Side-chain preferences of a minibinder against a Flavobacteriaceae lysozyme inhibitor

The surface this 80-residue minibinder covers on its target, a lysozyme inhibitor from Flavobacteriaceae, is made of beta strands and flanking loops. One target strand offers its backbone for pairing with the binder's fifth strand, while the binder's first and fourth strands reach neighbouring patches.

Target sequence: MKNLLKRTLLVCLVLTLFTCTSDLSGNDISADLTPSQLNDPCVDQDPITRVINNGTVTIDFKVVDSDGVVLVDIPNIPANTTTSWASFEEGDVLFSIDSNQTSVSDEKVQLTMGSCMAYEIEIDSNNEIVSYTPIIL

Starting binder: DDDIEEKTFRFYFFKDGKMYEGSVKLPVNLKEKEQTFNFSYINEEDGFIVNTELILLIKFLDGEKRIIAIFKFNFEDLKQ

Here is the predicted structure of the unmutated complex.
Amino acid sequence: MKNLLKRTLLVCLVLTLFTCTSDLSGNDISADLTPSQLNDPCVDQDPITRVINNGTVTIDFKVVDSDGVVLVDIPNIPANTTTSWASFEEGDVLFSIDSNQTSVSDEKVQLTMGSCMAYEIEIDSNNEIVSYTPIIL
Amino acid sequence: DDDIEEKTFRFYFFKDGKMYEGSVKLPVNLKEKEQTFNFSYINEEDGFIVNTELILLIKFLDGEKRIIAIFKFNFEDLKQ
């Protein structure tokens, strides 16, 4: 359900607002950038992720890019722990949850993460990932 | 079939502190919102089998169709 024409508004706003404001184009960039840049909605921000471990085992968390480079590495996340948000370079990535329990399946989630996307990985009490869907900031 | 598109999935897993990579080419049905594939690999050098379940979810996110790949890896050690 799309109650907002966000994509269309962003294109029109960028062109129209800059034209109206930049009629003062020699105008102080700090006037436009300082208040707007500090309070702007998410624009061109690297994607972010964190882990909420509501499970029963300690886990290791990694984000790995399509070339096998580890972009985020948060080891030893105890049960009942929420990590801080971490940012990483956009692209096709693998979110890897591992435990030291060899009899437990390892879950990995692969998807394309773009700017202004967040994936909060919640592990439930059965040590399973609750949702595989990132959000758009 | 026009709804079937062959896609390559590169993936990584970690075992005993070492990273491994794999690749699989699968006939993805673009009209199916959820699809499951099962496959296995044997690493003879390091002595294990990895049994893989791949679940594909096709979703619309921010007006774009995206494929979310969920890999579940189960390891079996080969006895020496």

All structures and effects here come from computational prediction, with nothing measured in the lab. Each step mutates the reference, meaning the best design so far, and is compared with it. Mutations always refer to the binder.

Step 1. Y12R replaces a first-strand tyrosine that lies against target V64, G68 and L94 and hydrogen-bonds to the backbone of S66 and G68. Predicted binding is reduced. The variant cannot be placed reliably on the target, perhaps because a flexible, charged chain is a poor substitute for a flat ring with a hydroxyl tip.

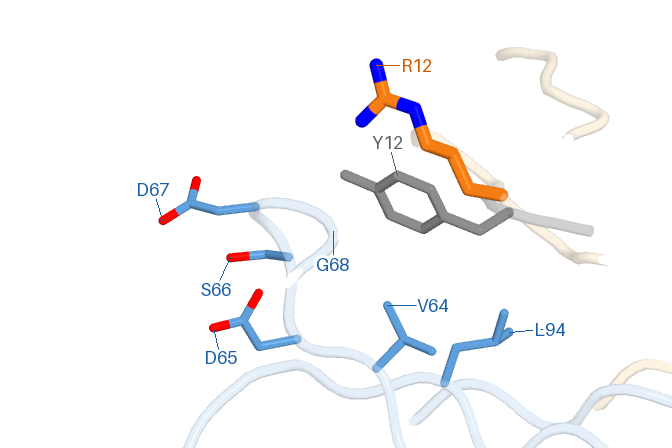
Y12R beside target V64, S66, G68 and L94, with the old side chain gray, the new one orange and target residues blue. Dashes in these pictures mark polar contacts in a single prediction; the discussion ignores those that don't recur across predictions.

Step 2. Y12V puts a small, branched side chain in place of the same ring at the target's S66 to G68 loop. The modelled interface deteriorates, and the binding geometry becomes uncertain. Hydrophobicity alone seems insufficient, since valine has neither tyrosine's reach nor its hydroxyl.

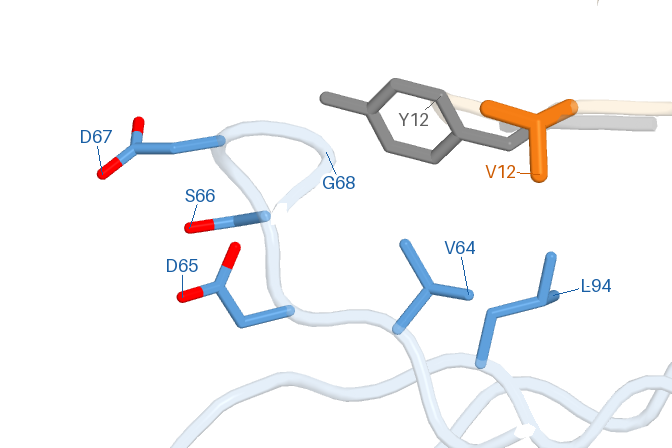
Y12V with target V64, L94 and the S66 to G68 loop.

Step 3. I68L alters a fifth-strand residue resting against target L111 and Y132. Predicted affinity decreases. There is no dependable complex to inspect, but the two residues are isomers, so the likely issue is shape, or the preference of beta-branched isoleucine for strands.

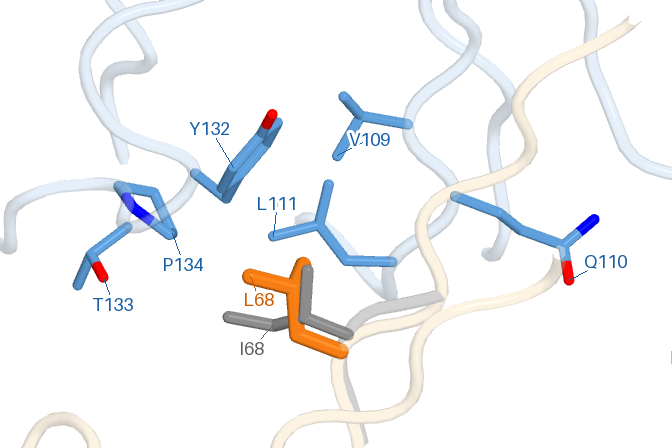
I68L near target L111, Y132 and P134.

Step 4. L61F + R66P + F71A changes three interface residues. L61 touches target P134; R66 meets target M117 and bonds to the T112 backbone; F71 covers target L94, K108 and Q110 and pairs with the K108 backbone. The predicted loss is large, and no trustworthy arrangement emerges. Proline could disrupt the strand and alanine removes a broad ring, but the blame cannot be apportioned.

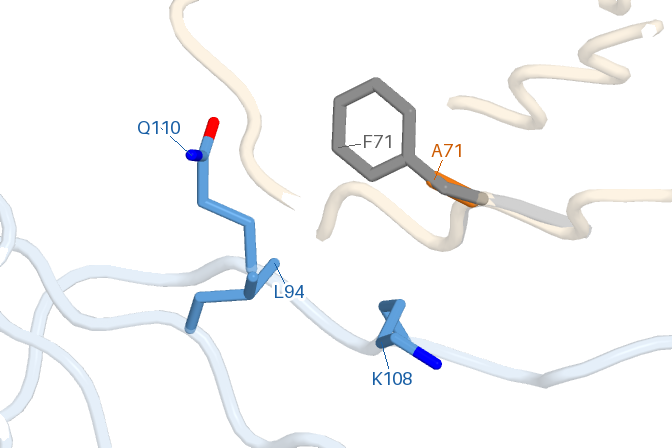
F71A, one of the three mutations, by target L94, K108 and Q110.

Step 5. R10K exchanges a first-strand arginine that hydrogen-bonds to the target's S66 backbone and, through its own backbone, to Q110. The modelled interface improves, and this becomes the reference. Lysine keeps both bonds, while binder R66 loses touch with target M117. These contacts do not explain the gain.

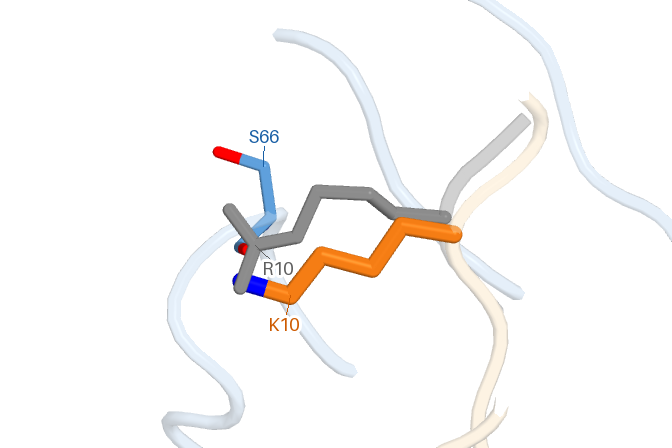
R10K next to target S66.

Step 6. F9R replaces a phenylalanine that only grazes target Q110. Predicted binding is sharply reduced, leaving the binder without a well-defined placement. With so little direct contact at stake, the ring may matter mainly in supporting the binder's own fold.

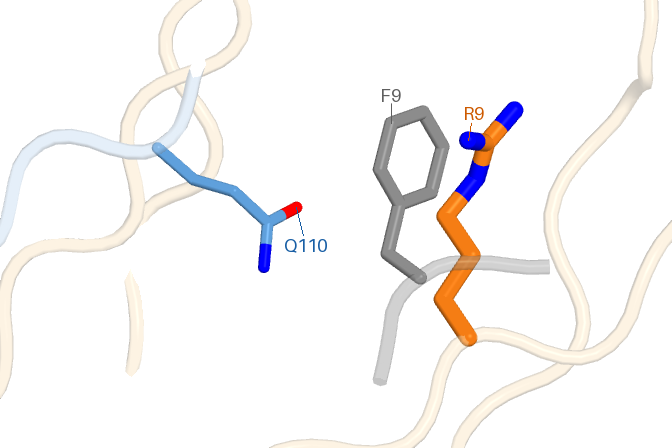
F9R near target Q110.

Step 7. R66W puts an indole where arginine hydrogen-bonds to the backbone of target T112. The result is a large predicted loss. Tryptophan leans on target M117, but the T112 bond disappears, as do the contact of binder L61 with target P134 and the bond from binder N74 to target S105. The bulky ring probably unsettles the interface beyond its own site.

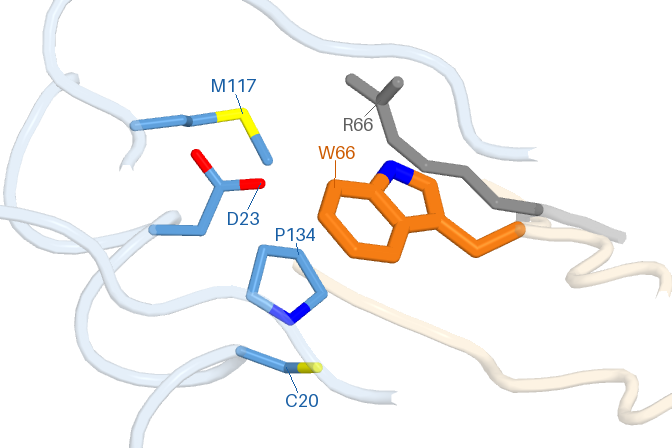
R66W with target M117 and P134, along with C20 and D23.

Step 8. F71R replaces the ring lying across target L94, K108 and Q110, in the middle of the paired strand. Predicted affinity decreases steeply, and no reliable complex is obtained. The site likely wants an aromatic face, and a positive charge beside target K108 may add repulsion.

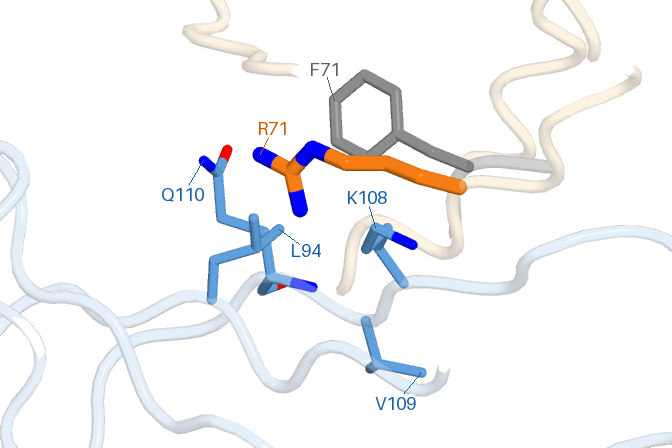
F71R among target L94, K108, V109 and Q110.

Step 9. L61Y + I68F + F75V enlarges the residue on target P134 and the one on L111 and Y132, and shrinks one that brushes target D106. The modelled interface deteriorates badly, with the binder's position unresolved. Two new rings may crowd neighbouring sites, though none of these mutations is tested alone.

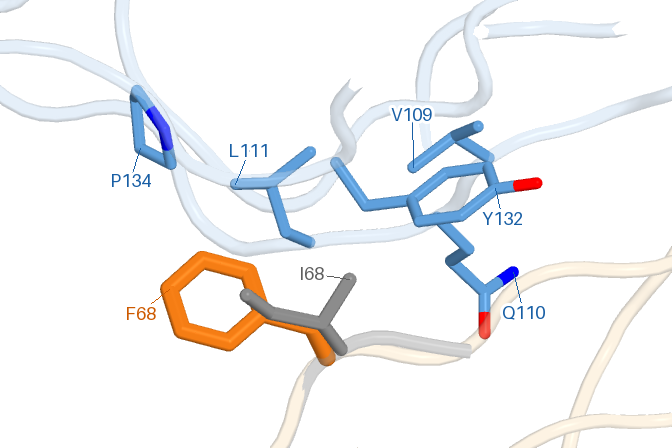
The I68F mutation beside target L111, Y132 and P134.

Step 10. R66Q offers a shorter, neutral side chain in place of the arginine bonded to the target's T112 backbone. Predicted binding is improved, and the mutation joins R10K in the reference. Glutamine keeps that bond and also settles against T112, although binder F14 and M19 ease away from target V64 and G68, respectively. A compact polar residue seems to fit here better than arginine or tryptophan.

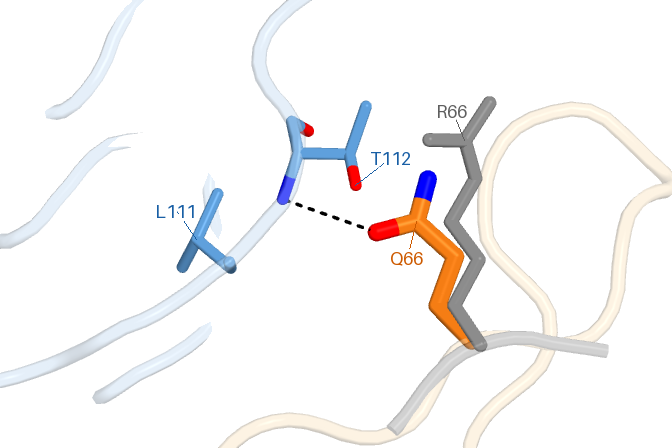
R66Q alongside target L111 and T112.

Step 11. M19I changes a second-strand methionine that now only skims target G68. A large predicted loss follows. Isoleucine makes no lasting target contact, the binder shifts, and its N74 loses the bond to target S105. Methionine's slender, flexible chain may help seat the binder in a way a branched one cannot.

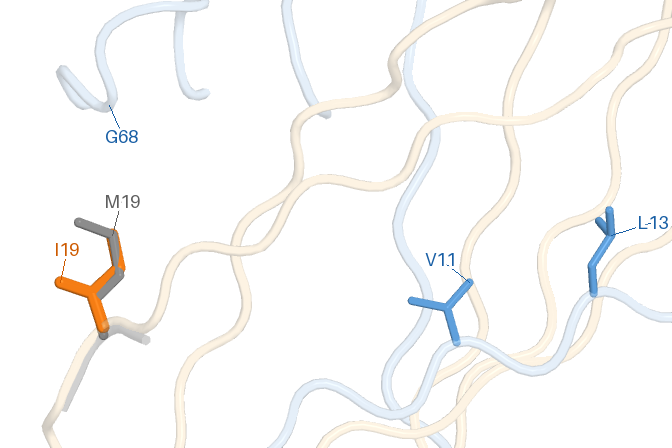
M19I with target G68, V11 and L13.

Step 12. F73Q replaces a phenylalanine that rests on target K108 and pairs with the backbone of D106. The modelled interface improves greatly, giving a new reference. Glutamine preserves both interactions and adds a hydrogen bond to K108. Binder F13 now meets target K108 and binder F14 reaches target V64 and S96, while binder Y12 leaves target L94. An amide plausibly suits this charged patch because it can accept a bond from lysine while still lying along its chain.

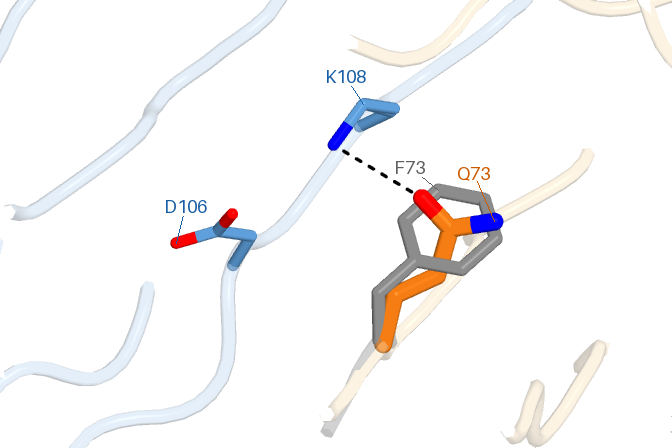
F73Q beside target D106 and K108.

Step 13. F11Y adds a hydroxyl to a ring in glancing contact with target Q110. Predicted binding is essentially unchanged, so the reference stands. Tyrosine is just as peripheral, and binder F14 loses contact with target S96 and D98, suggesting that those contacts contribute little.

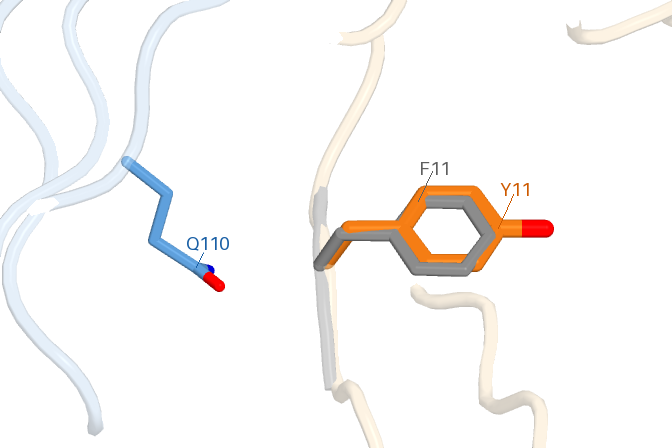
F11Y near target Q110.

Step 14. F60E introduces a charge at a fourth-strand position with no persistent target contact. The modelled interface holds about level, and the mutation is not kept. Glutamate does not engage the target either, which probably explains the tolerance.

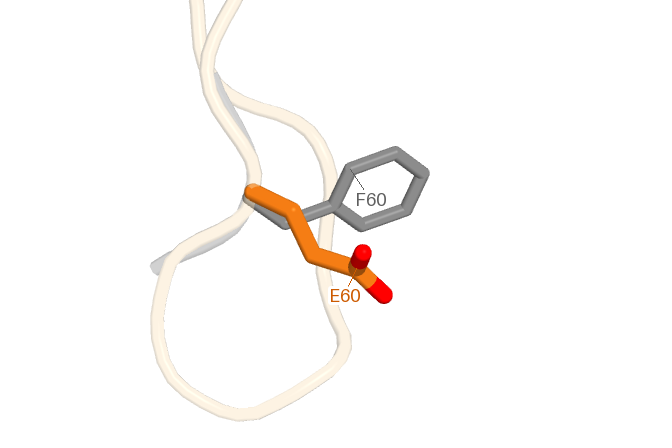
F60E, with no target residue close enough to draw.

Step 15. N74T replaces an asparagine that touches and hydrogen-bonds to target S105. Predicted affinity stays about the same, and the reference retains asparagine. Threonine keeps the contact without the bond, and the salt bridge from binder K72 to target E107 also goes. Neither interaction seems decisive, perhaps because water competes for such polar groups.

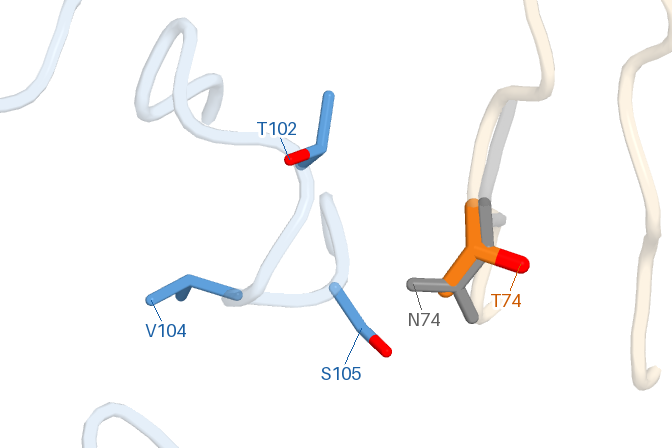
N74T by target T102, V104 and S105.

Step 16. L61F, now on its own, enlarges the leucine sitting against target P134. Predicted binding is reduced. The ring reaches target M117 and T133 as well as P134, while binder K72 loses its salt bridge to target E107. Touching more residues need not mean fitting better, and the extra bulk may strain the way the two proteins meet.

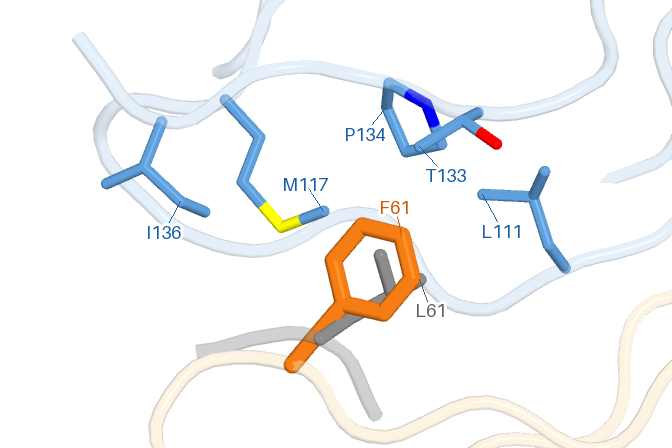
L61F among target M117, T133 and P134.

Step 17. Y12E puts an acid in place of the tyrosine that contacts target V64 and G68 and bonds to the S66 and G68 backbone. The modelled interface deteriorates severely. Glutamate touches only target L94, and binder K10, F13 and F14 lose their respective contacts with target S66, K108 and V64. Taken with the arginine and valine variants, this suggests that tyrosine anchors the whole first strand.

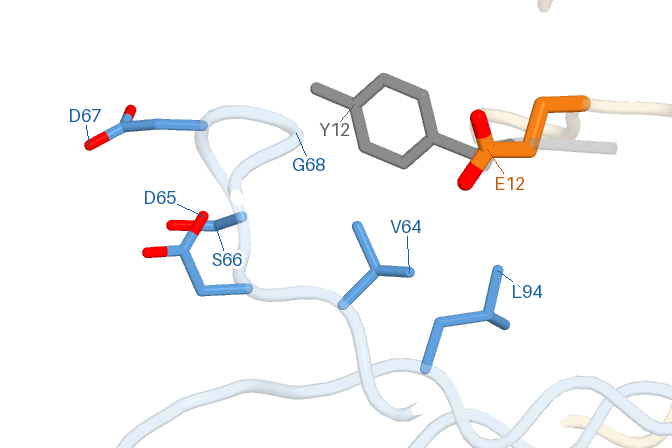
Y12E with target V64, S66, G68 and L94.

Step 18. M19F substitutes a ring for the methionine, which in the current reference lies against target G68. Predicted affinity decreases sharply. Phenylalanine finds no stable target contact; binder K10 and Y12 lose their bonds to target Q110 and G68, and binder F13 leaves target K108. As with isoleucine, a less adaptable shape seems to disturb the binder's seating.

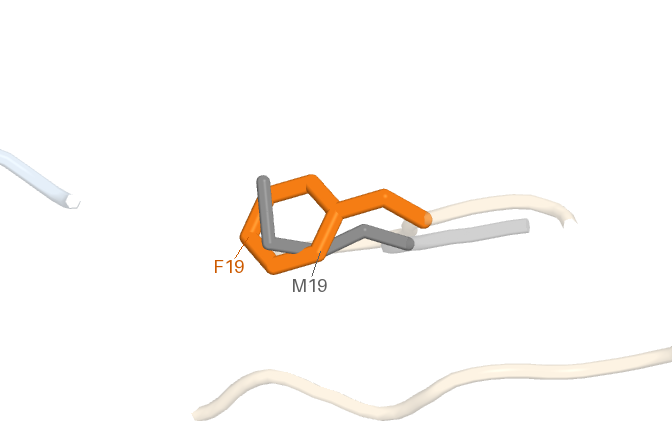
M19F, with no target residue within drawing range.

Step 19. F11Y + L61I + F71Y changes the ring skimming target Q110, the leucine on target P134, and the ring over target L94, K108 and Q110. This brings a predicted gain, and all three enter the reference. Y11 lightly brushes L94 and Q110, and I61 stays on P134. Y71 gives up L94, keeps its other contacts and adds a hydrogen bond to Q110. That bond is a plausible cause, as F11Y alone is neutral, but its effect cannot be separated from L61I or the combination.

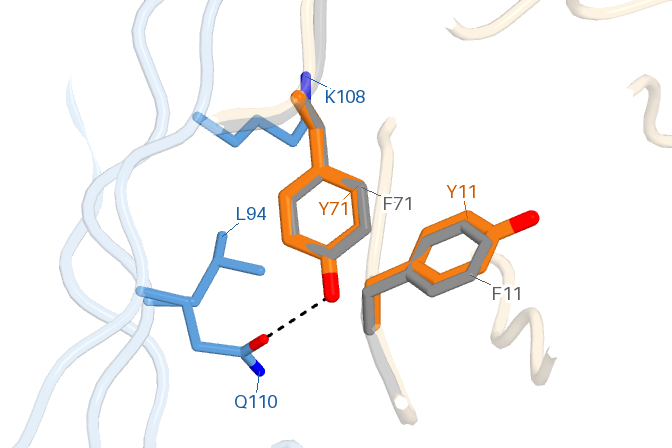
F71Y and F11Y beside target L94, K108 and Q110.

The best design overall is that of step 19, carrying R10K + F11Y + L61I + R66Q + F71Y + F73Q. Its interface is modelled with confidence, and predicted binding is greatly improved over the start.

Final binder: DDDIEEKTFKYYFFKDGKMYEGSVKLPVNLKEKEQTFNFSYINEEDGFIVNTELILLIKFIDGEKQIIAIYKQNFEDLKQ

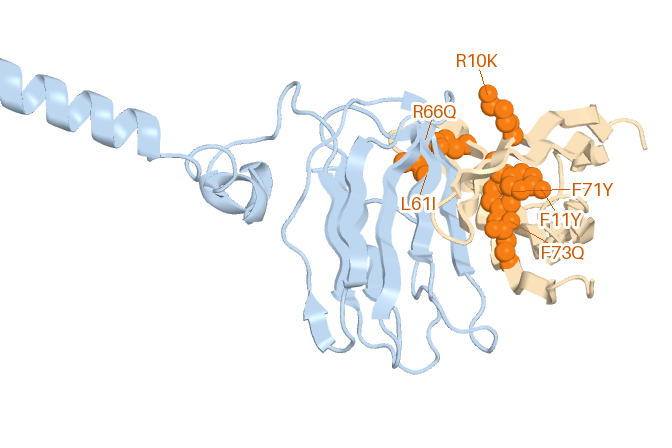
The final complex, with the target pale blue, the binder pale orange and side chains that differ from the start as orange spheres.

The predictions favor a binder whose fifth strand pairs, through the backbones of positions 69, 71 and 73, with target Q110, K108 and D106. Along that strand they prefer an aromatic ring at 71 and glutamines at 66 and 73, which hydrogen-bond to target T112 and K108. On the first strand they favor lysine at 10 and tyrosine at 12 to hold the target's S66 to G68 loop, with methionine nearby at 19. The target's L111, Y132 and P134 patch is best served by moderate aliphatic side chains: isoleucine at binder 68 and leucine or isoleucine at 61, alongside the unvaried L57 and I70.

The predictions disfavor replacing binder Y12 or M19, arginine at 9 or 71, leucine at 68, and bulky rings at 61 or 66. Positions 11, 60 and 74 tolerate the mutations tried, but positions 9 and 19 show that scant contact with the target does not make a residue safe to change.